Sequence changes in a nanobody against an HTH HARE-type domain

The target is an HTH HARE-type domain-containing protein from Mycoplasmatota.

Target sequence: MKTMLDLAIEFLSENKDQDYEFDQIFNHVEENLKSSWEANFVSDRNNYEQVRTKKLGELYRLLTVDGSFIRTHEGLWQLNQQKFN

Starting nanobody, numbered sequentially along the chain: QVQLQESGGGLVQAGGSLRLSCAASGNTDDIFLMGWYRQAPGKERELVASIITVSEIKYADSVKGRFTISRDNAKNTVYLQMNSLKPEDTAVYYCAAISPFSSDFDPDDEDAYDYWGQGTQVTVSS

A model of the two together, with the target as the first chain:
């Protein structure tokens, strides 16, 4: 099963010459993990919107701390090319 | 350490417009979500609007269709365009931010916000 990290790297790897908005990365992650999030985290006390908000924060944290990612001065995201070679 | 500085408040007639700005400085990598709260005299502070990205915006029901939040990540600044202002909008408006390392990212949870500005007064006369 692909992780949030795997999916973020996968998305950015397909077009390494481009920078992407956070939303574009999250949409890819959500498309692949939504069913898992619904099964594992949605409950009577925690609807999908609340789960999704937490997942947005978790992805942002991941992109910020993981050395695989670089945030440009325009606020876009790309892979750290030095990390992958 | 993040510092938030509001500007753009003032006195305006009902039906008028104002644009608030909030500039973030310091360790701005520590900002995930930015938002505006307001507190009218004798009332609790309430969320007005929040933004993560252009696709991830929340508004209070009382301001939908009249207020627009936007964010310039290059300048680390959030804006609140307030149109069709009403006397009920009179309040101190606070800029606030949630860190990506916060345990809670709910924009309606005042306790989730790690950083607060000093506030700017908006007064809407009839």
């Amino acid at each position: 099963m692909k992780t949030m990290l795997d999916l973020a790297i996968e998305f950015l790897s397909e077009n390494k010459d481009q920078d992407y908005e956070f939303d574009q990365i999250f949409n890819h992650v959500e498309e692949n993990l939504k069913s898992s999030w619904e099964a594992n985290f949605v409950s009577d006390r925690n609807n999908y919107e609340q789960v999704r908000t937490k997942k947005l924060g978790e992805l942002y944290r991941l992109l910020t701390v993981d050395g695989s990612f670089i945030r440009t001065h325009e606020g876009l995201w790309q892979l750290n090319q030095q990390k992958f070679n | 350490q993040v510092q938030l500085q509001e500007s753009g408040g003032g006195l305006v007639q009902a039906g008028g417009s104002l644009r608030l700005s909030c500039a973030a400085s310091g360790n701005t990598d520590d900002i995930f979500l930015m938002g505006w709260y307001r507190q009218a005299p004798g009332k609790e502070r309430e969320l007005v609007a929040s933004i993560i990205t252009v696709s991830e915006i929340k508004y209070a029901d009382s301001v939908k269709g009249r207020f627009t939040i936007s964010r310039d990540n290059a300048k680390n600044t959030v804006y609140l365009q307030m149109n069709s202002l009403k006397p009920e909008d009179t309040a101190v408006y606070y800029c606030a931010a949630i860190s990506p390392f916060s345990s809670d990212f709910d924009p309606d949870d005042e306790d989730a916000y790690d950083y607060w500005g000093q506030g700017t007064q908006v007064t809407v006369s009839s």

All structures and all effects on binding described here are computed predictions, not measurements.

1. As a result of F32W, in CDR1, much affinity is predicted to be lost. The binder's Phe32 lies against Leu56, Gly57 and Tyr60 on a target helix. With tryptophan the complex cannot be modelled reliably, perhaps because the double ring suits this spot poorly. The starting design remains the incumbent, the best so far.

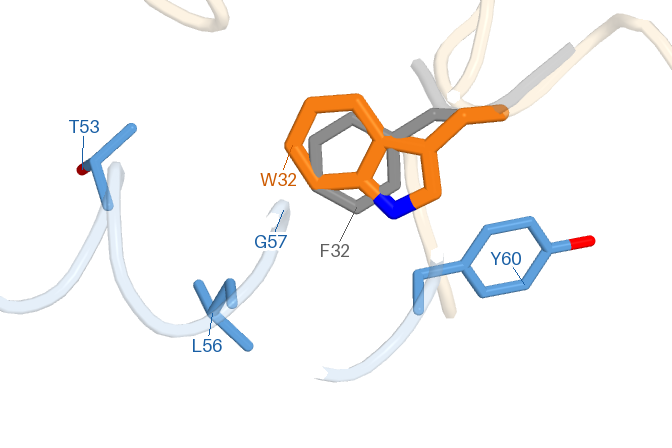
F32W near target Thr53, Leu56, Gly57 and Tyr60, with the old side chain gray, the new one orange and target residues blue. Throughout, dashed lines are the polar contacts of just the one model drawn; the text counts only contacts that most of the models share.

2. Here F32I is examined, and predicted binding is greatly diminished. Isoleucine still meets target Gly57 and Tyr60 but misses Leu56, and the binder's Phe101 leaves target Arg61. A short, branched side chain probably covers the helix less well than a flat ring.

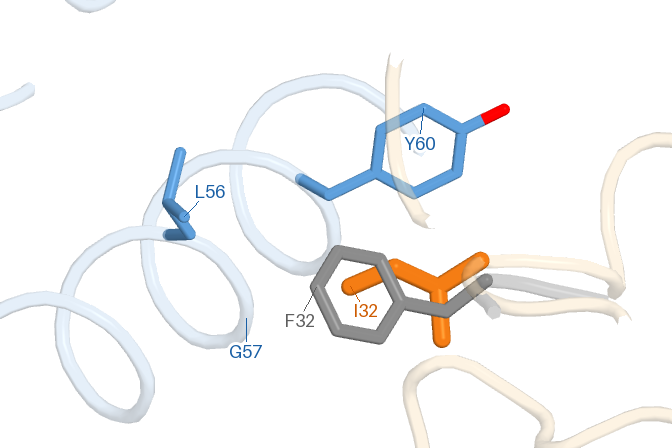
F32I beside target Leu56, Gly57 and Tyr60.

3. Carrying I31K, in CDR1, the nanobody is expected to bind far more weakly than the incumbent. Ile31 hydrogen-bonds to target Tyr60 through its backbone, while the lysine mutant yields no trustworthy structure. A positive charge may be unwelcome near target Arg71.

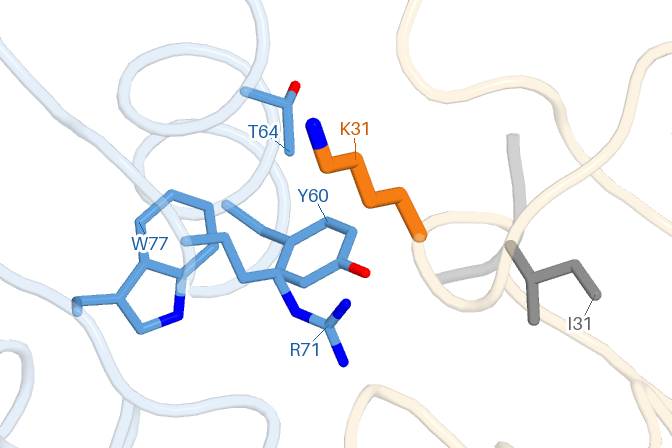
I31K with target Tyr60, Thr64, Arg71 and Trp77.

4. F32L is predicted to render the binder less potent. Like isoleucine, leucine keeps target Gly57 and Tyr60 but gives up Leu56. Hydrogen bonds form to target Thr53 and Arg71 while others to Asp23 and Arg61 disappear. Hydrophobicity alone does not seem to replace the ring.

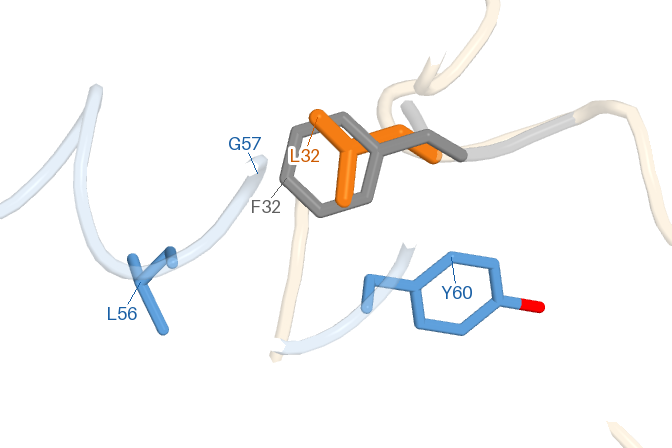
F32L beside target Leu56, Gly57 and Tyr60.

5. If S55R and E56N, both in CDR2, are tested together, they should come out ahead of the incumbent. Ser55's hydrogen bond to target Asp23 gives way to arginine resting against that residue. Asn56 trades glutamate's salt bridge with target Arg52 for hydrogen bonds to both Arg52 and Asp23, and stays against target Leu56. A more positive loop plausibly suits the acidic Asp23, though neither change can be credited alone. This mutant becomes the incumbent.

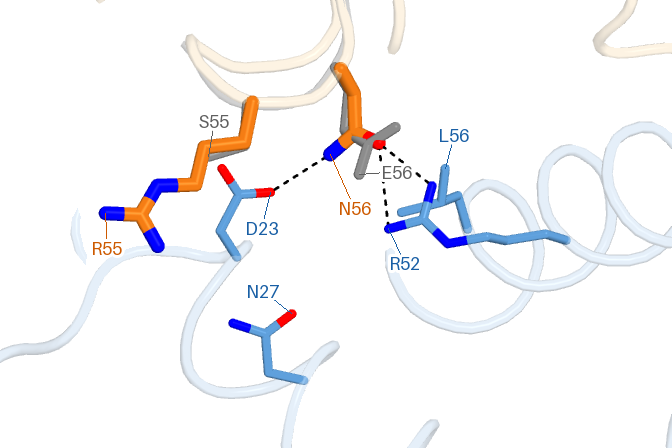
S55R and E56N with target Asp23, Asn27, Arg52 and Leu56.

6. When F32W is made in the new incumbent, a large loss of affinity is again predicted. This time tryptophan is modelled against target Leu56, Gly57 and Tyr60, just as phenylalanine is. The contacts do not explain the loss, although the larger ring may fit awkwardly.

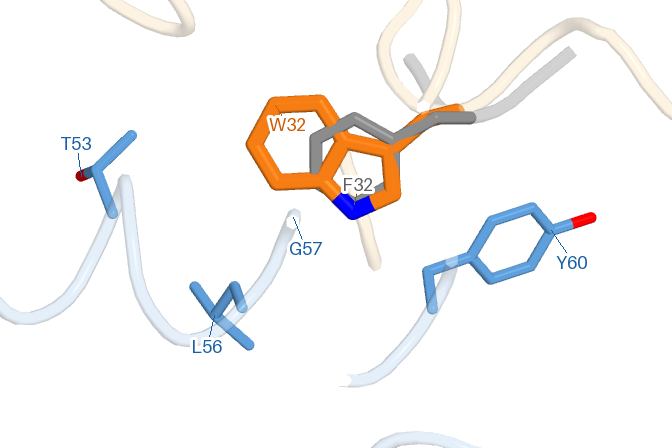
F32W in the new background, with target Thr53, Leu56, Gly57 and Tyr60.

7. The next change is T53N, in CDR2, and predicted binding is essentially unaffected. The binder's Thr53 touches and hydrogen-bonds to target Asp23. Asparagine does both, adding a hydrogen bond to target Glu21 and contact with Phe22. More contacts need not mean a better design, and the incumbent stands.

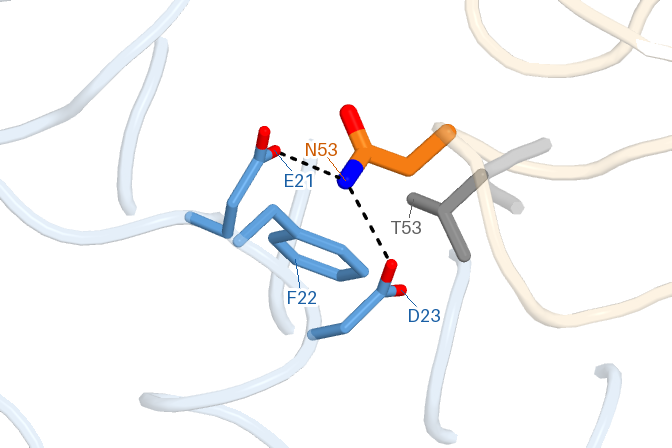
T53N beside target Glu21, Phe22 and Asp23.

8. With P107L, in CDR3, the binder is expected to be much weaker. Pro107 only grazes target Thr53. Leucine makes fuller contact, but the binder's Ser102 loses its backbone hydrogen bond to target Arg61. Proline's rigid ring may be holding the loop in shape.

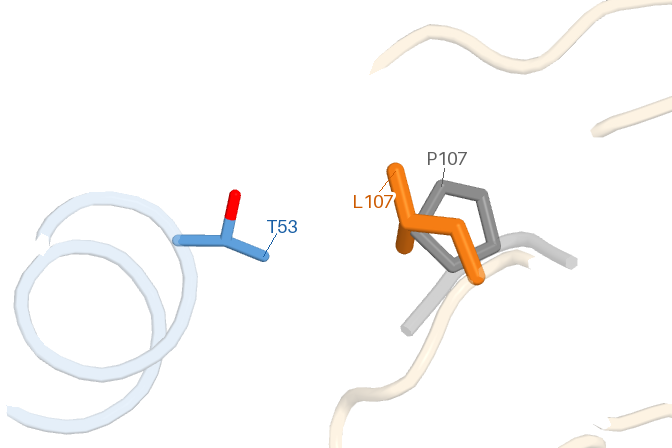
P107L near target Thr53.

9. T53S makes the binder more potent in the prediction. Serine keeps the hydrogen bond to target Asp23 without threonine's packing. The binder's Ile52 now reaches target Phe22, and its Arg55 backbone bonds to Asp23. Removing a methyl group may let CDR2 settle more snugly. The incumbent now carries T53S, S55R and E56N.

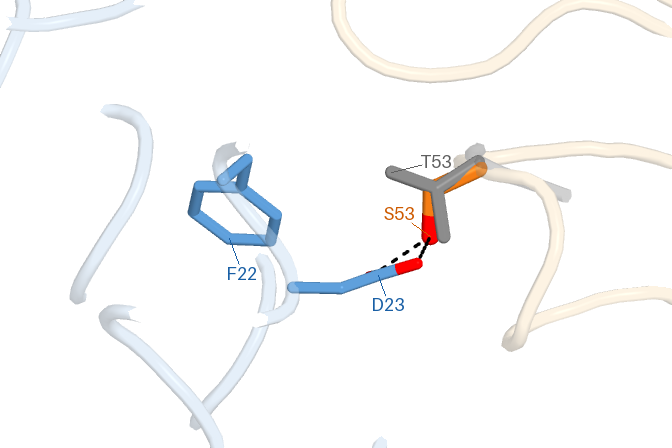
T53S beside target Phe22 and Asp23.

10. A mutant with D29F, in CDR1, should fall far behind the incumbent in binding. Asp29 forms a salt bridge with Arg71 on a target strand. Phenylalanine can lie against that arginine but cannot balance its charge, which probably accounts for the loss.

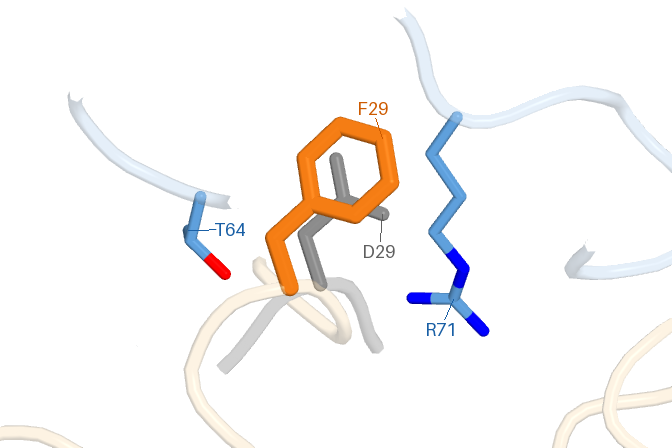
D29F with target Thr64 and Arg71.

11. As a result of S102R, in CDR3, predicted affinity falls. Ser102's backbone hydrogen bond to target Arg61 dwindles to a glancing contact, and the binder's Ile52 leaves target Phe22. A long, positive side chain may be hard to accommodate in a loop that binds an arginine.

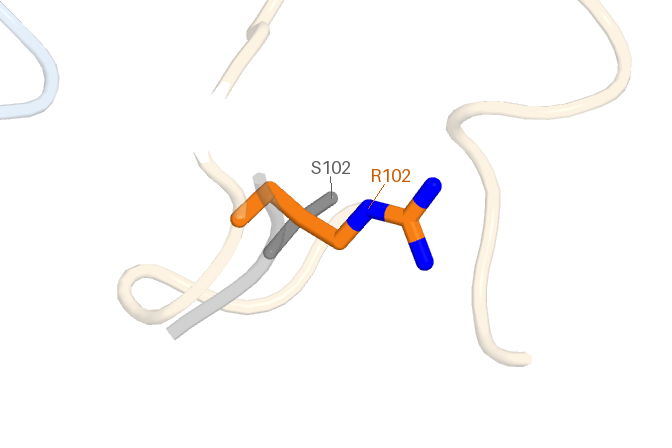
S102R, with no target residue close enough to be drawn.

12. Here I52W in CDR2 and P100E in CDR3 are examined together, and predicted binding drops sharply. Ile52 nestles against target Phe22 and Leu56, while Pro100 rests on target Tyr60 and Arg61 and bonds to Arg61 through its backbone. No dependable complex emerges for the mutant. Added bulk at 52, a charge at 100, or both could be responsible.

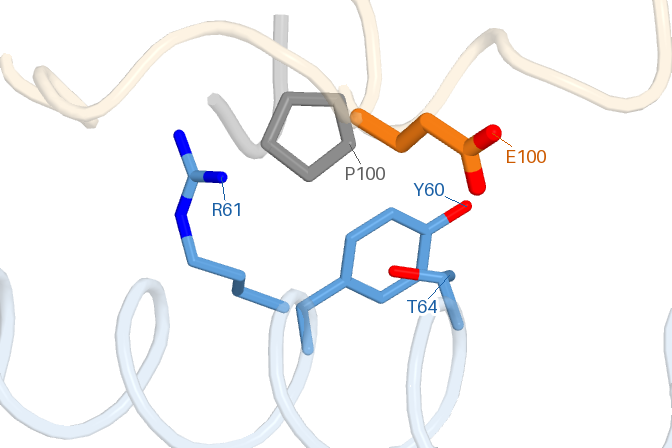
P100E with target Tyr60, Arg61 and Thr64.

13. Carrying F105H, in CDR3, the nanobody is predicted to be a far weaker binder. Phe105 spans target Lys54, Gly57 and Arg61, whereas histidine retains only Gly57. The smaller, more polar ring probably covers less of the helix, where lysine and arginine offer long carbon chains to lean on.

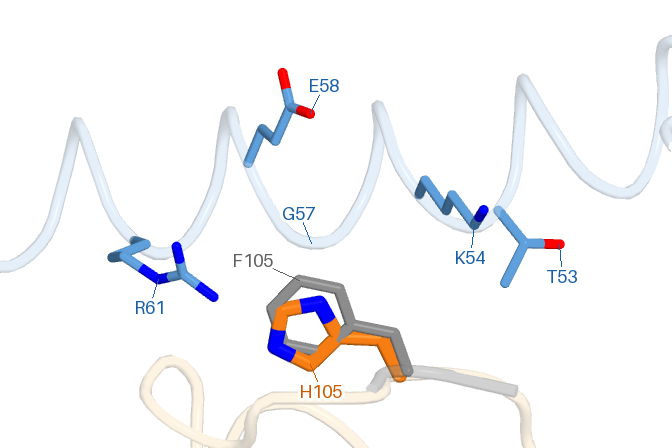
F105H with target Thr53, Lys54, Gly57, Glu58 and Arg61.

14. S53H and V54K, both in CDR2, are expected to render the binder much less potent. Histidine abandons serine's hydrogen bond to target Asp23 and lies against Phe22 and Tyr60, while the binder's Ile52 loses Phe22. Val54 scarcely meets Asp23, and lysine gains a salt bridge with target Glu21. That bridge apparently cannot offset the disturbance, though the two effects cannot be separated.

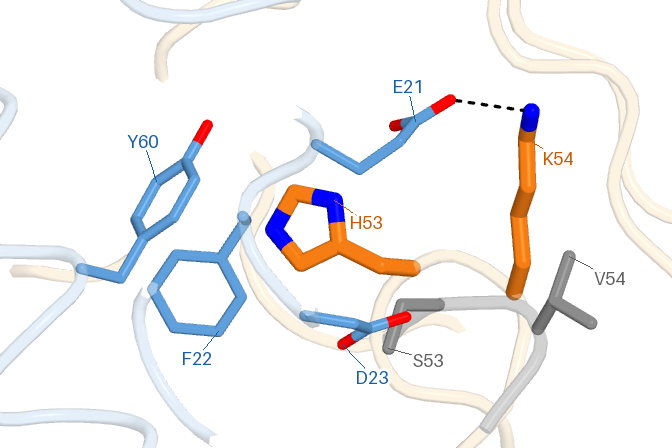
S53H and V54K with target Glu21, Phe22, Asp23 and Tyr60.

15. If V54L and N56I are tested together in CDR2, they should bind less well than the incumbent. Leucine gains contact with target Glu21. Isoleucine touches target Asp23 and Leu56 but cannot make asparagine's hydrogen bonds to Asp23 and Arg52. The binder's Arg55 also stops packing against Asp23. This charged patch may prefer polar partners, but neither change is tested alone.

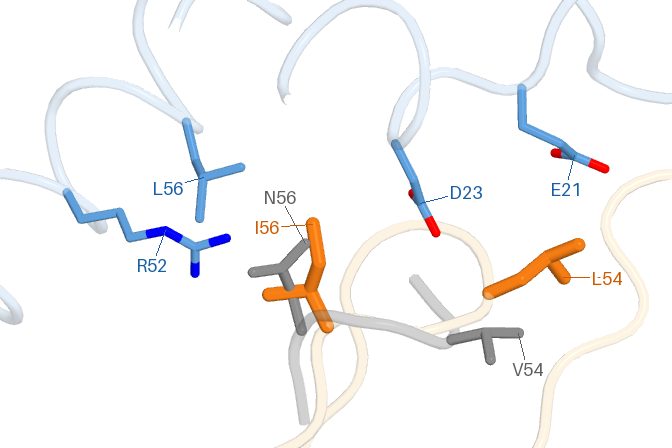
V54L and N56I with target Glu21, Asp23, Arg52 and Leu56.

16. With P100V, in CDR3, predicted affinity is neither appreciably gained nor lost. Valine preserves proline's contacts with target Tyr60 and Arg61, including the backbone hydrogen bond, and adds Thr64. Meanwhile the binder's Ile52 leaves target Phe22 and its Phe101 leaves Arg61. Another compact, nonpolar residue seems acceptable here, but the incumbent is kept.

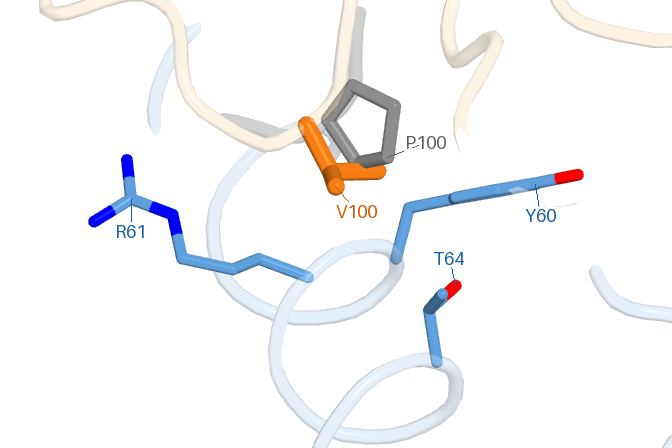
P100V with target Tyr60, Arg61 and Thr64.

17. I31N and F32S are examined together in CDR1, and they diminish predicted binding. Both new residues merely brush target Tyr60, so the backbone hydrogen bond from 31 and the ring's coverage of Leu56 and Gly57 are gone. Losing the ring is a plausible cause, yet the contacts do not explain why this pair costs less than F32I did.

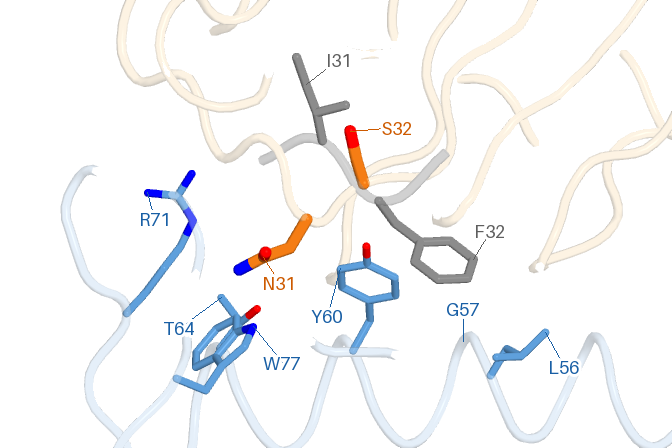
I31N and F32S with target Leu56, Gly57, Tyr60, Thr64, Arg71 and Trp77.

18. Carrying R55T in CDR2 and F101I in CDR3, the binder is expected to be far weaker. Threonine hydrogen-bonds to target Asp23 but lacks arginine's packing and charge. Phe101 covers target Arg61, Thr64 and Val65, whereas isoleucine only skims Arg61. The uncovered patch may matter most, but either change could contribute.

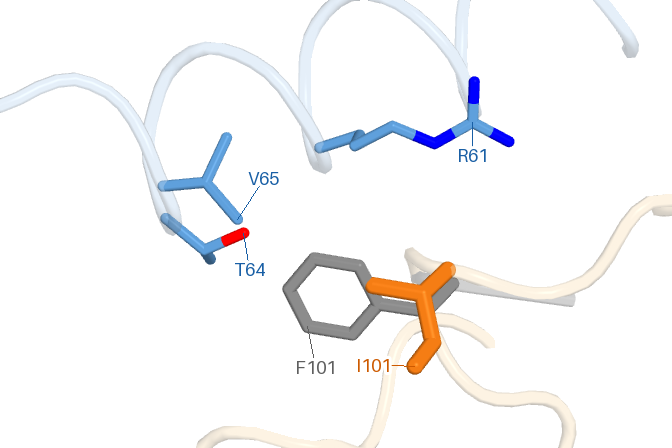
F101I with target Arg61, Thr64 and Val65.

19. F32Y, in CDR1, is predicted to render the binder more potent. Tyrosine keeps phenylalanine's contacts with target Leu56, Gly57 and Tyr60 and adds a hydrogen bond to the Gly57 backbone, which has no side chain to shield it. The binder's Phe105 also reaches target Glu58. These gains seem to outweigh the loss of the binder's Ile31 backbone bond and the approach of its framework Arg71 to the target's like-charged Arg71. This mutant becomes the incumbent.

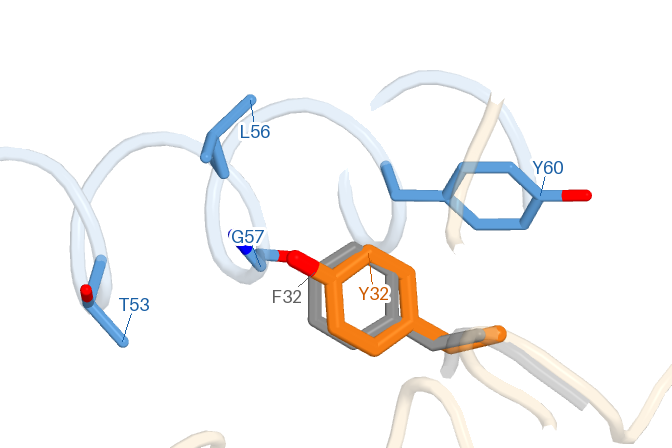
F32Y with target Thr53, Leu56, Gly57 and Tyr60.

The best design carries F32Y, T53S, S55R and E56N. It has a confidently modelled interface and is predicted to bind far better than the starting nanobody.

Final sequence: QVQLQESGGGLVQAGGSLRLSCAASGNTDDIYLMGWYRQAPGKERELVASIISVRNIKYADSVKGRFTISRDNAKNTVYLQMNSLKPEDTAVYYCAAISPFSSDFDPDDEDAYDYWGQGTQVTVSS

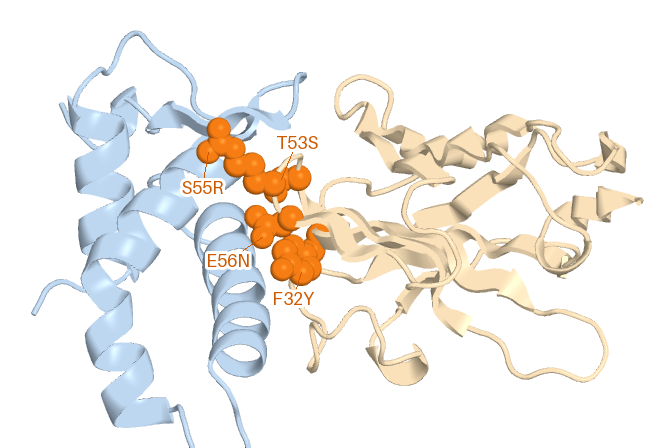
The final complex, with the target pale blue, the binder pale orange and the side chains that differ from the start as orange spheres.

Along the target helix bearing Gly57, Tyr60 and Arg61, the predictions favor six-membered aromatic rings. Tyrosine does best at binder position 32, ahead of phenylalanine, while tryptophan, isoleucine and leucine fare poorly. Phenylalanine is favored at 105 and, on the evidence of a paired change, at 101. Position 100 accepts proline or valine, with the backbones of 100 and Ser102 bonding to target Arg61.

Around target Asp23 and Arg52, the predictions favor a polar CDR2, with a small hydrogen-bonding serine at 53 and the Arg55 and Asn56 pair. At target Arg71 they favor an acidic partner, supplied by the binder's Asp29.

The changes to avoid are lysine at 31, arginine at 102 and leucine in place of Pro107, along with any that trade a salt bridge or hydrogen bonds at these charged sites for hydrophobic contact alone.